Side-chain replacements in a minibinder against a Chloroflexus histidine kinase

The target is a multi-sensor hybrid histidine kinase from Chloroflexus, and the sequence used here may be a single domain of it.

Target sequence: MASGMIVTDAGADQPIVFVNRAFSTITGYAPNEVLGRNARFLQGPQTDAATVARLREAIAAARPIQERILNYRKDGQPFWNQLSISPVRDETGNVVAFVGVKTDVTAHHHHHH

The site consists mostly of strands, bordered by loops and a few helical residues. The binder is a helical miniprotein of 74 residues.

Starting binder sequence: PEDTTIADAIEDLFDRYSRAAEAADSAEDVRYERSFLAPVIDFLIRRMDTKTPARAALRRSLRRRKEVYMRRYQ

This is the structural model for those sequences.
């Protein structure tokens, strides 16, 4: 299964500028429903606040980070997102974007026989 | 994960979409993915520093490579 992918602008509360097809398959959101929004809309009532705080701090510091975070599909179904966020920098070191990739660790916990 | 450059991010996008095109069940699926690739490549290219001839040449090269990619998967 392909990994979900998001690219955001680095500024202005990190609006989404790109999502791939796997993102839409996993989340149930079409690209036109998410472009221009911060990805926090994927969080919900059971999402761990400490995890969200660590993500916020890493983005503010332009540090790469990996977190396992609870997200919600458009239909409300929760799912675990093993999220890897990396800053994209220009030649002078300025952060111009963030790339978020969902690494599917749920496959490591699937039942086999 | 590590920091990445704009050029590396663009190369990674090309790699991901090339692999997706090889695995795709239909040309329609490839065109769908491609239709969102061009804007993100343009977004990244617009933010490239072109203050030296080498940097300007790199940006031109990536822009041309995007055009080739889009024609290949029309």
């Amino acid at each position: 299964m392909a990994s979900g992918m998001i690219v955001t602008d680095a500024g202005a509360d990190q609006p989404i500028v790109f999502v791939n097809r796997a993102f839409s398959t996993i989340t149930g959101y079409a690209p036109n429903e998410v472009l221009g929004r911060n990805a926090r809309f994927l969080q919900g009532p059971q999402t761990d606040a400490a995890t969200v705080a660590r993500l916020r701090e890493a983005i503010a510091a332009a540090r790469p980070i990996q977190e396992r975070i609870l997200n919600y599909r458009k239909d409300g179904q929760p799912f675990w997102n093993q999220l890897s966020i990396s800053p994209v920098r220009d030649e002078t070191g300025n952060v111009v974007a963030f790339v978020g990739v969902k690494t599917d660790v749920t496959a490591h916990h699937h039942h086999h026989h | 994960p590590e920091d990445t450059t704009i050029a590396d991010a663009i190369e990674d996008l090309f790699d991901r979409y090339s692999r997706a095109a090889e695995a795709a069940d239909s040309a329609e699926d490839v065109r769908y993915e491609r239709s969102f690739l061009a804007p993100v490549i343009d977004f990244l290219i617009r933010r490239m520093d072109t203050k030296t001839p080498a940097r300007a040449a790199l940006r031109r090269s990536l822009r041309r490579r995007k055009e080739v990619y889009m024609r290949r998967y029309q």

In the starting model, the binder's N-terminal loop and the beginning of helix 1 follow the target strand that carries S86, P87, V88 and R89. Binder helix 2 lies across target V7, V17 and F18, between the charged target residues R21 and D9. Every structure and outcome here comes from computation, with nothing measured at the bench. Each variant is made from the incumbent, the best design so far, and compared with it.

1. What does E2A do in the binder's N-terminal loop? Predicted affinity is essentially unchanged, and the starting design remains the incumbent. Glutamate only grazes target P64 and S86, and alanine does the same, which suggests that the acidic side chain contributes little here.

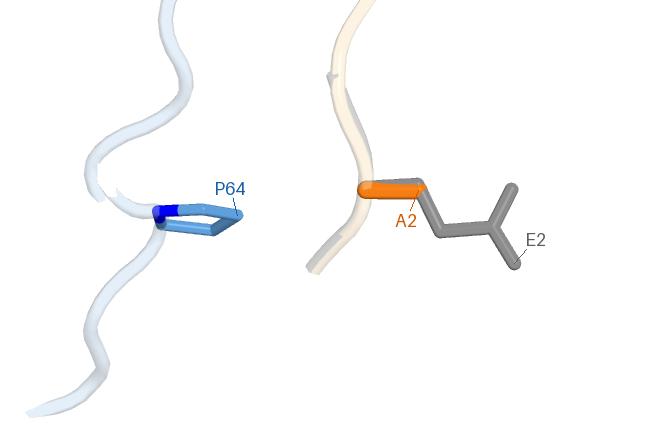
E2A beside target P64, with the old side chain gray, the new one orange and target residues blue, as in all the close-ups. Only one of the repeated predictions is pictured each time, with dashes for its possible hydrogen bonds; only those that persist from model to model count as bonds in the text.

2. How does the binder fare with F43K in helix 2? Predicted binding is much weaker, so phenylalanine stays. Its ring rests against target D9 and V17, whereas the lysine variant cannot be placed on the target with confidence. Lysine could in principle pair with the aspartate, but that possibility apparently does not make up for losing a broad nonpolar surface.

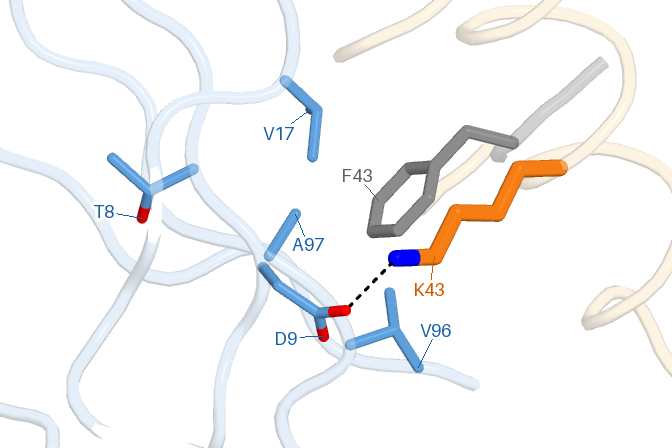
F43K with target T8, D9, V17, V96 and A97.

3. What follows from V40F, in the middle of helix 2? The variant scores far below the incumbent and is dropped. Valine sits against target V7 and F18, and with phenylalanine no reliable complex is predicted. Both side chains are hydrophobic, so the likely difficulty is fitting a large ring into a space suited to valine.

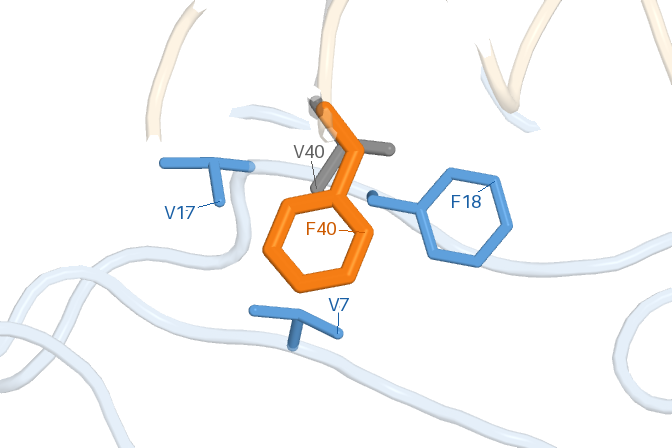
V40F with target V7, V17 and F18.

4. Does F36V, one turn earlier in the helix, change the prediction? It scores about level with the incumbent and is not adopted. Phenylalanine contacts target F18 and P31, while the shorter valine retains only F18. An aromatic ring therefore seems dispensable at this position.

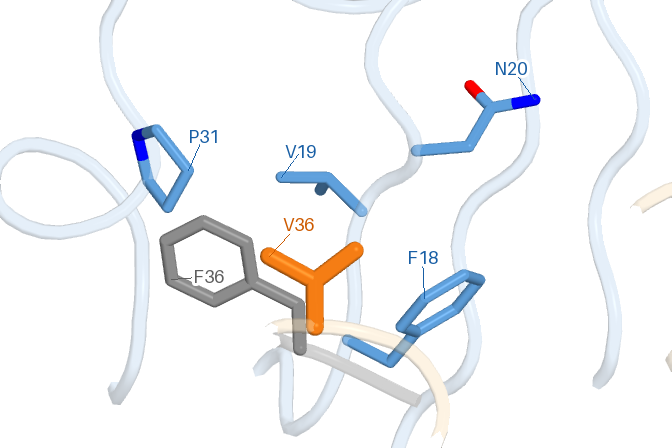
F36V with target F18, V19, N20 and P31.

5. What is the effect of L44S in helix 2? Predicted affinity decreases sharply, and leucine is retained. It makes only glancing contact with target A97, yet the serine variant has no dependable binding mode. So slight a contact does not explain the loss. Leucine may support the binder's own fold, which a small polar residue with less helical tendency could unsettle.

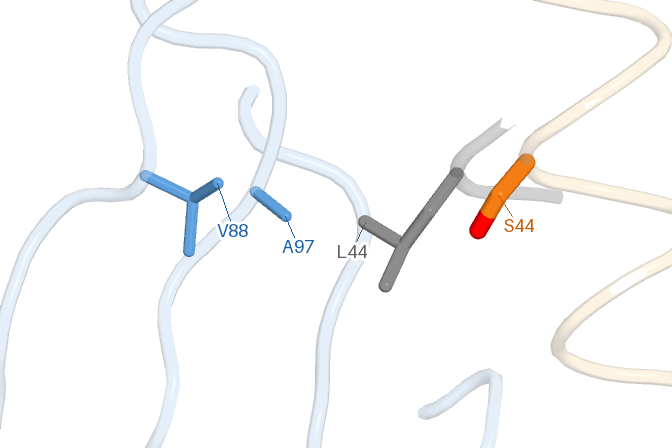
L44S laid onto the earlier design's pose, with target V88 and A97.

6. How does L37R, also in helix 2, compare with the incumbent? It is far inferior by the score and is set aside. Leucine just brushes target F18, and with arginine the binder's placement becomes uncertain. Losing that touch seems too small a cause, so the cost may lie in bringing a charge into largely nonpolar surroundings.

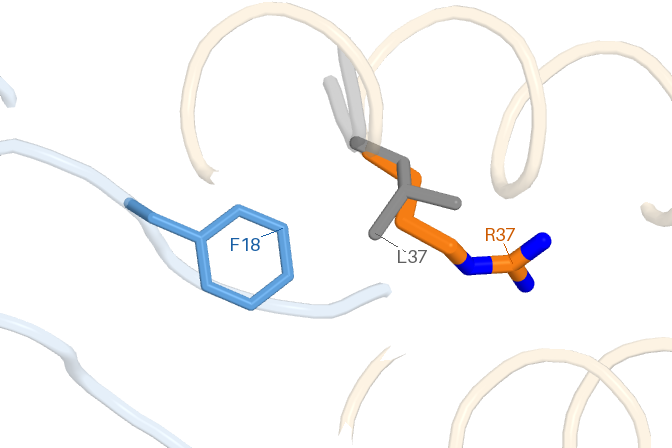
L37R laid onto the earlier design's pose, with target F18.

7. What happens with R47I at the end of helix 2? Predicted binding is far weaker, and the incumbent stands. Arginine forms a salt bridge with target D9 and lies against target V96, while the isoleucine variant yields no trustworthy arrangement of the two chains. Isoleucine offers nonpolar surface but cannot pair with aspartate, making the missing charge a plausible cause.

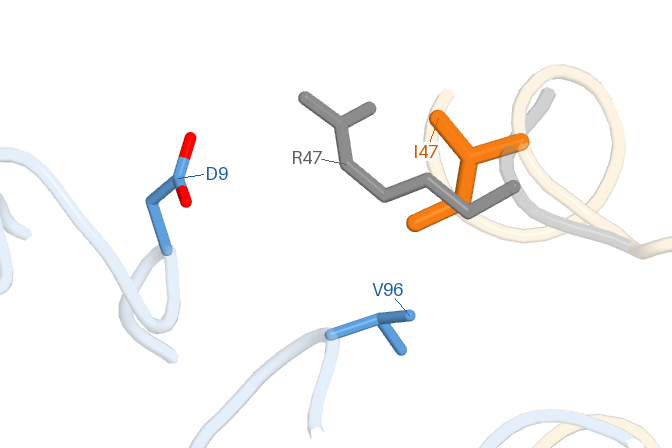
R47I laid onto the earlier design's pose, with target D9 and V96.

8. Where does D3I, in the N-terminal loop, rank? It roughly ties with the incumbent, so aspartate stays. The aspartate lies against target R89 and forms a salt bridge with it, whereas isoleucine only skims target S86, P87, V88 and V99. Binder P1 also loses contact with target Q66, and binder T4 loses its backbone hydrogen bond to target P87 and its packing against V88. The contacts do not explain why these losses cost so little.

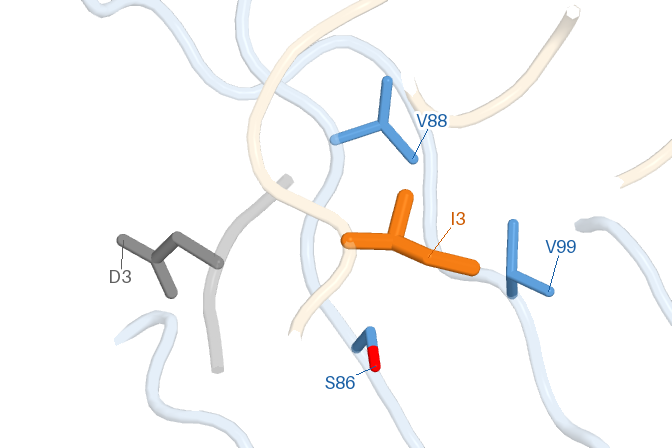
D3I with target S86, V88 and V99, the old binder laid onto the new pose.

9. What does T4I do at the next position along? Predicted affinity increases greatly, and this variant becomes the incumbent. Like threonine, isoleucine makes backbone hydrogen bonds with target P87 and R89 and contacts V88, but it also packs against target S86. Both residues are beta-branched, a shape that suits an extended backbone. Exchanging the hydroxyl for a larger nonpolar group probably covers the target strand better while preserving the backbone pairing.

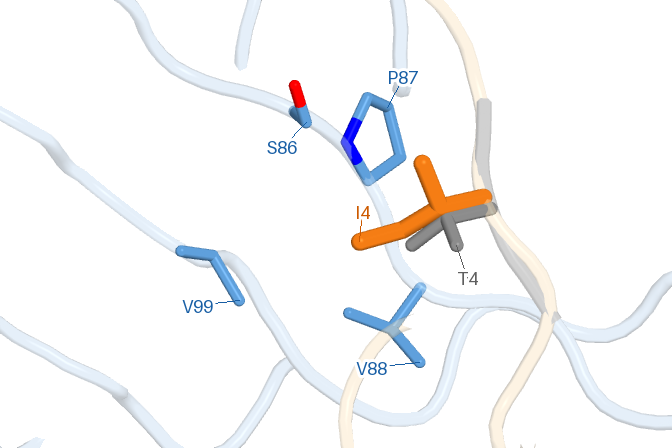
T4I with target S86, P87, V88 and V99.

10. How does the design respond to M48R, in the loop after helix 2? The variant scores far below the incumbent, which keeps its methionine. That residue has no persistent contact with the target, yet arginine leaves the complex without a well-defined pose. The interface contacts offer no explanation, though a disturbance of the binder's own packing is possible.

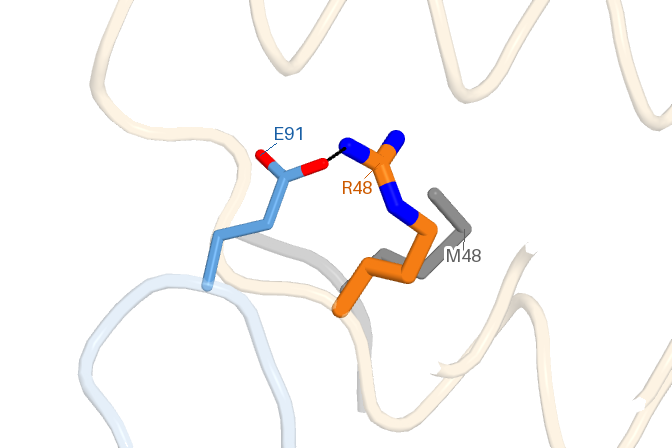
M48R with target E91.

11. What comes of I6V, near the start of helix 1? Predicted affinity decreases steeply, so isoleucine remains. Valine preserves the backbone hydrogen bond with target R89 and the contacts with target V88 and D90, but it no longer reaches target V96. The one extra carbon of isoleucine appears to complete an important piece of hydrophobic packing.

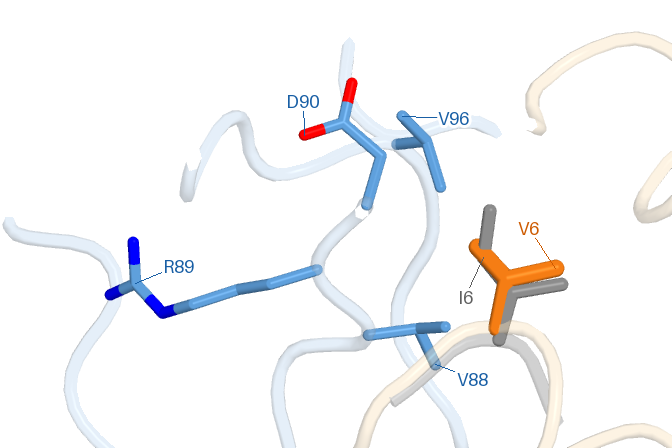
I6V with target V88, R89, D90 and V96.

12. How does R47Y perform in helix 2? By the score it is much inferior to the incumbent, and it is discarded. Tyrosine still lies against target V96, but the salt bridge with target D9 is gone. Together with R47I, this suggests that neither aliphatic nor aromatic bulk can stand in for the charge pair.

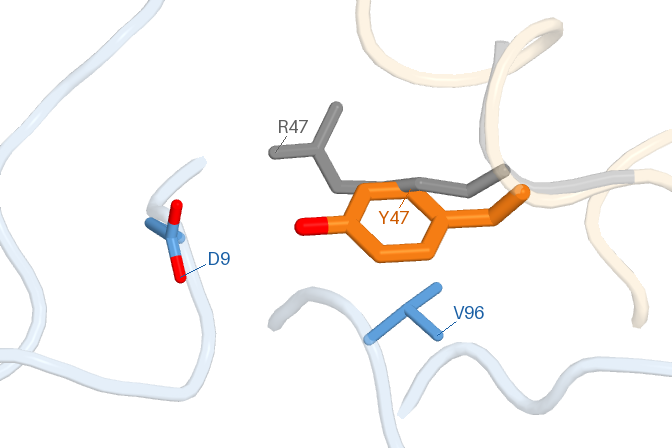
R47Y with target D9 and V96.

13. What is the result of F36L in helix 2? Predicted binding is stronger, and the replacement joins T4I in the incumbent. Leucine keeps the contacts with target F18 and P31, gives up one that phenylalanine makes with target L35 in this background, and adds target N20. Elsewhere, binder P1 gains contact with target I85. Leucine may fit this surface more comfortably than a rigid ring while supplying the reach that valine lacks.

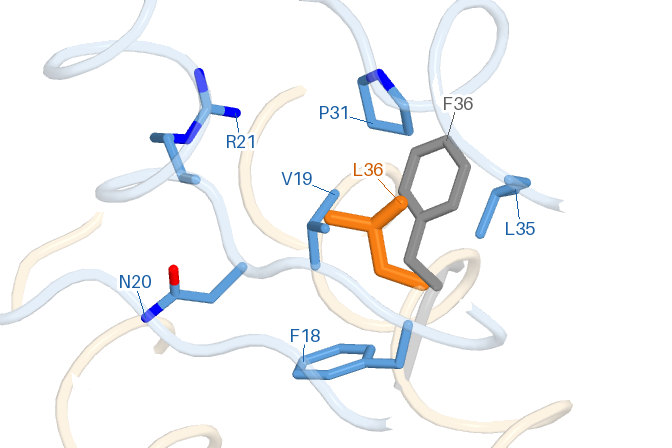
F36L with target F18, V19, N20, R21, P31 and L35.

14. Does V40M alter predicted affinity? It decreases by a wide margin, and valine is kept. Methionine touches target V7 and F18, as valine does, and adds V17. Binder R16 gains contact with target V101, and binder D29 and L36 with target R21. However, binder E33 loses its salt bridge to that arginine, and binder P1 leaves target I85. The longer side chain seems to shift how the binder sits, so additional contacts need not mean a better fit.

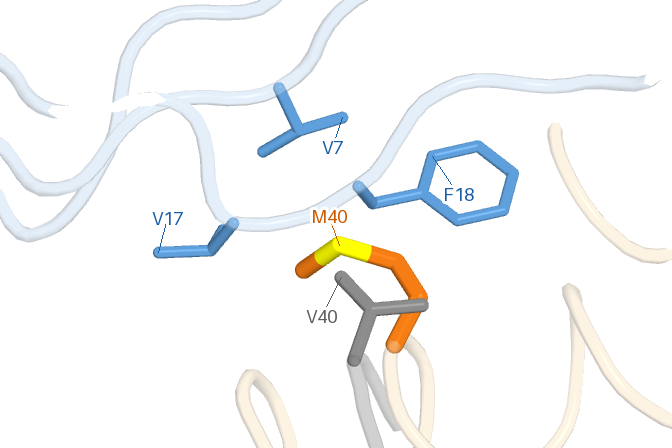
V40M with target V7, V17 and F18.

15. And what of V40S at the same position? This variant is far inferior by the score, leaving the incumbent in place. Serine holds on to target F18 but loses V7. Binder R16 now meets target V101, and binder D29 and E33 lie against target R21, while the E33 salt bridge and the contact of binder P1 with target I85 disappear. With phenylalanine, methionine and serine all faring badly, the position appears to need a side chain that is both compact and nonpolar.

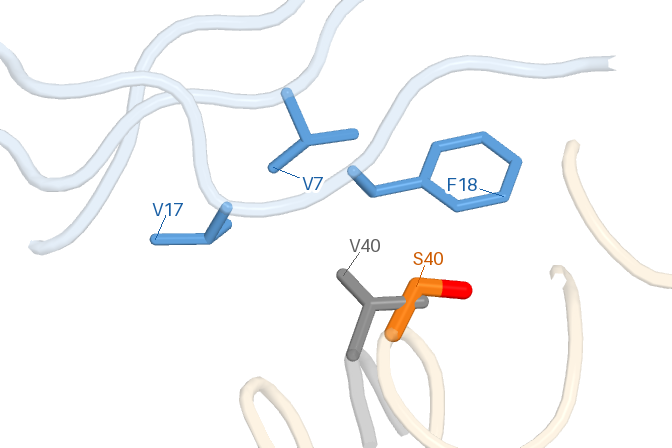
V40S with target V7, V17 and F18.

16. Where does L37Y in helix 2 leave the design? It scores above the incumbent and is carried forward with T4I and F36L. Tyrosine settles against target F18, which leucine scarcely reaches. Binder I6 also gains packing against target R89, while binder P1 loses target I85. Given the result with arginine, the benefit probably comes from an uncharged aromatic surface beside the target's ring, rather than from size alone.

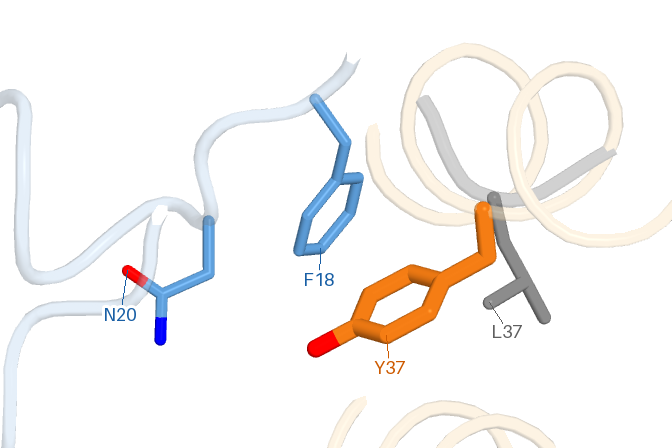
L37Y with target F18 and N20.

17. What does E2A do when made in the present incumbent? Predicted binding stays about the same, and glutamate is retained. Either residue makes a backbone hydrogen bond with target S86. Such a bond should not require the glutamate side chain, which agrees with the neutral result in the first variant.

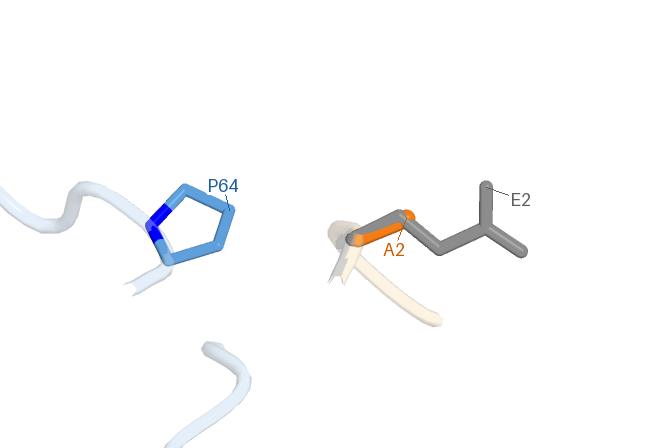
E2A with target P64.

The best design overall is variant 16, which combines T4I, F36L and L37Y. It scores far above the starting design, and its interface is predicted with confidence.

Final binder sequence: PEDITIADAIEDLFDRYSRAAEAADSAEDVRYERSLYAPVIDFLIRRMDTKTPARAALRRSLRRRKEVYMRRYQ

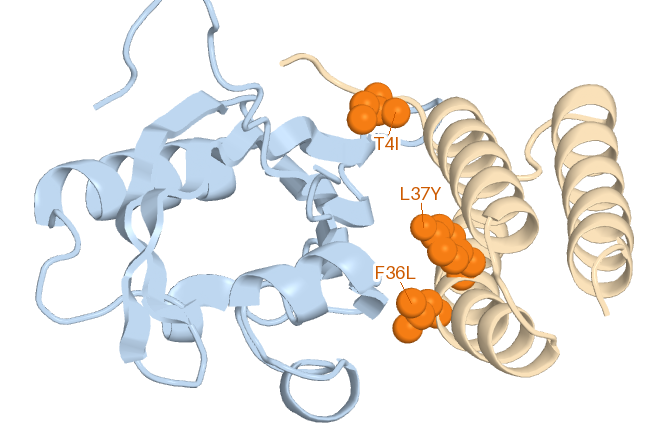
The whole final complex, with the target pale blue, the binder pale orange and the side chains that differ from the start shown as orange spheres.

The predictions favor a binder that engages two neighboring surfaces. Along the target strand from S86 to R89, binder positions 4 and 6 supply backbone hydrogen bonds, and isoleucine is the preferred residue of those tried at both, reaching target S86 from position 4 and target V96 from position 6. Around target F18, helix 2 does best with leucine at 36, an aromatic tyrosine at 37 and a compact valine at 40. Further along, the models favor phenylalanine at 43 against target D9 and V17, and arginine at 47 paired with that same aspartate. Binder D29 and E33 form salt bridges with target R21 in the final model, although no variant tests them directly.

The predictions argue against a positive charge at binder position 37 or 43, a bulkier or polar residue at 40, a shorter side chain at 6 and loss of the charge at 47. They also favor leaving binder L44 and M48 in place, despite how little either touches the target. Binder positions 2 and 3 tolerate the replacements tried, with no clear change in predicted affinity.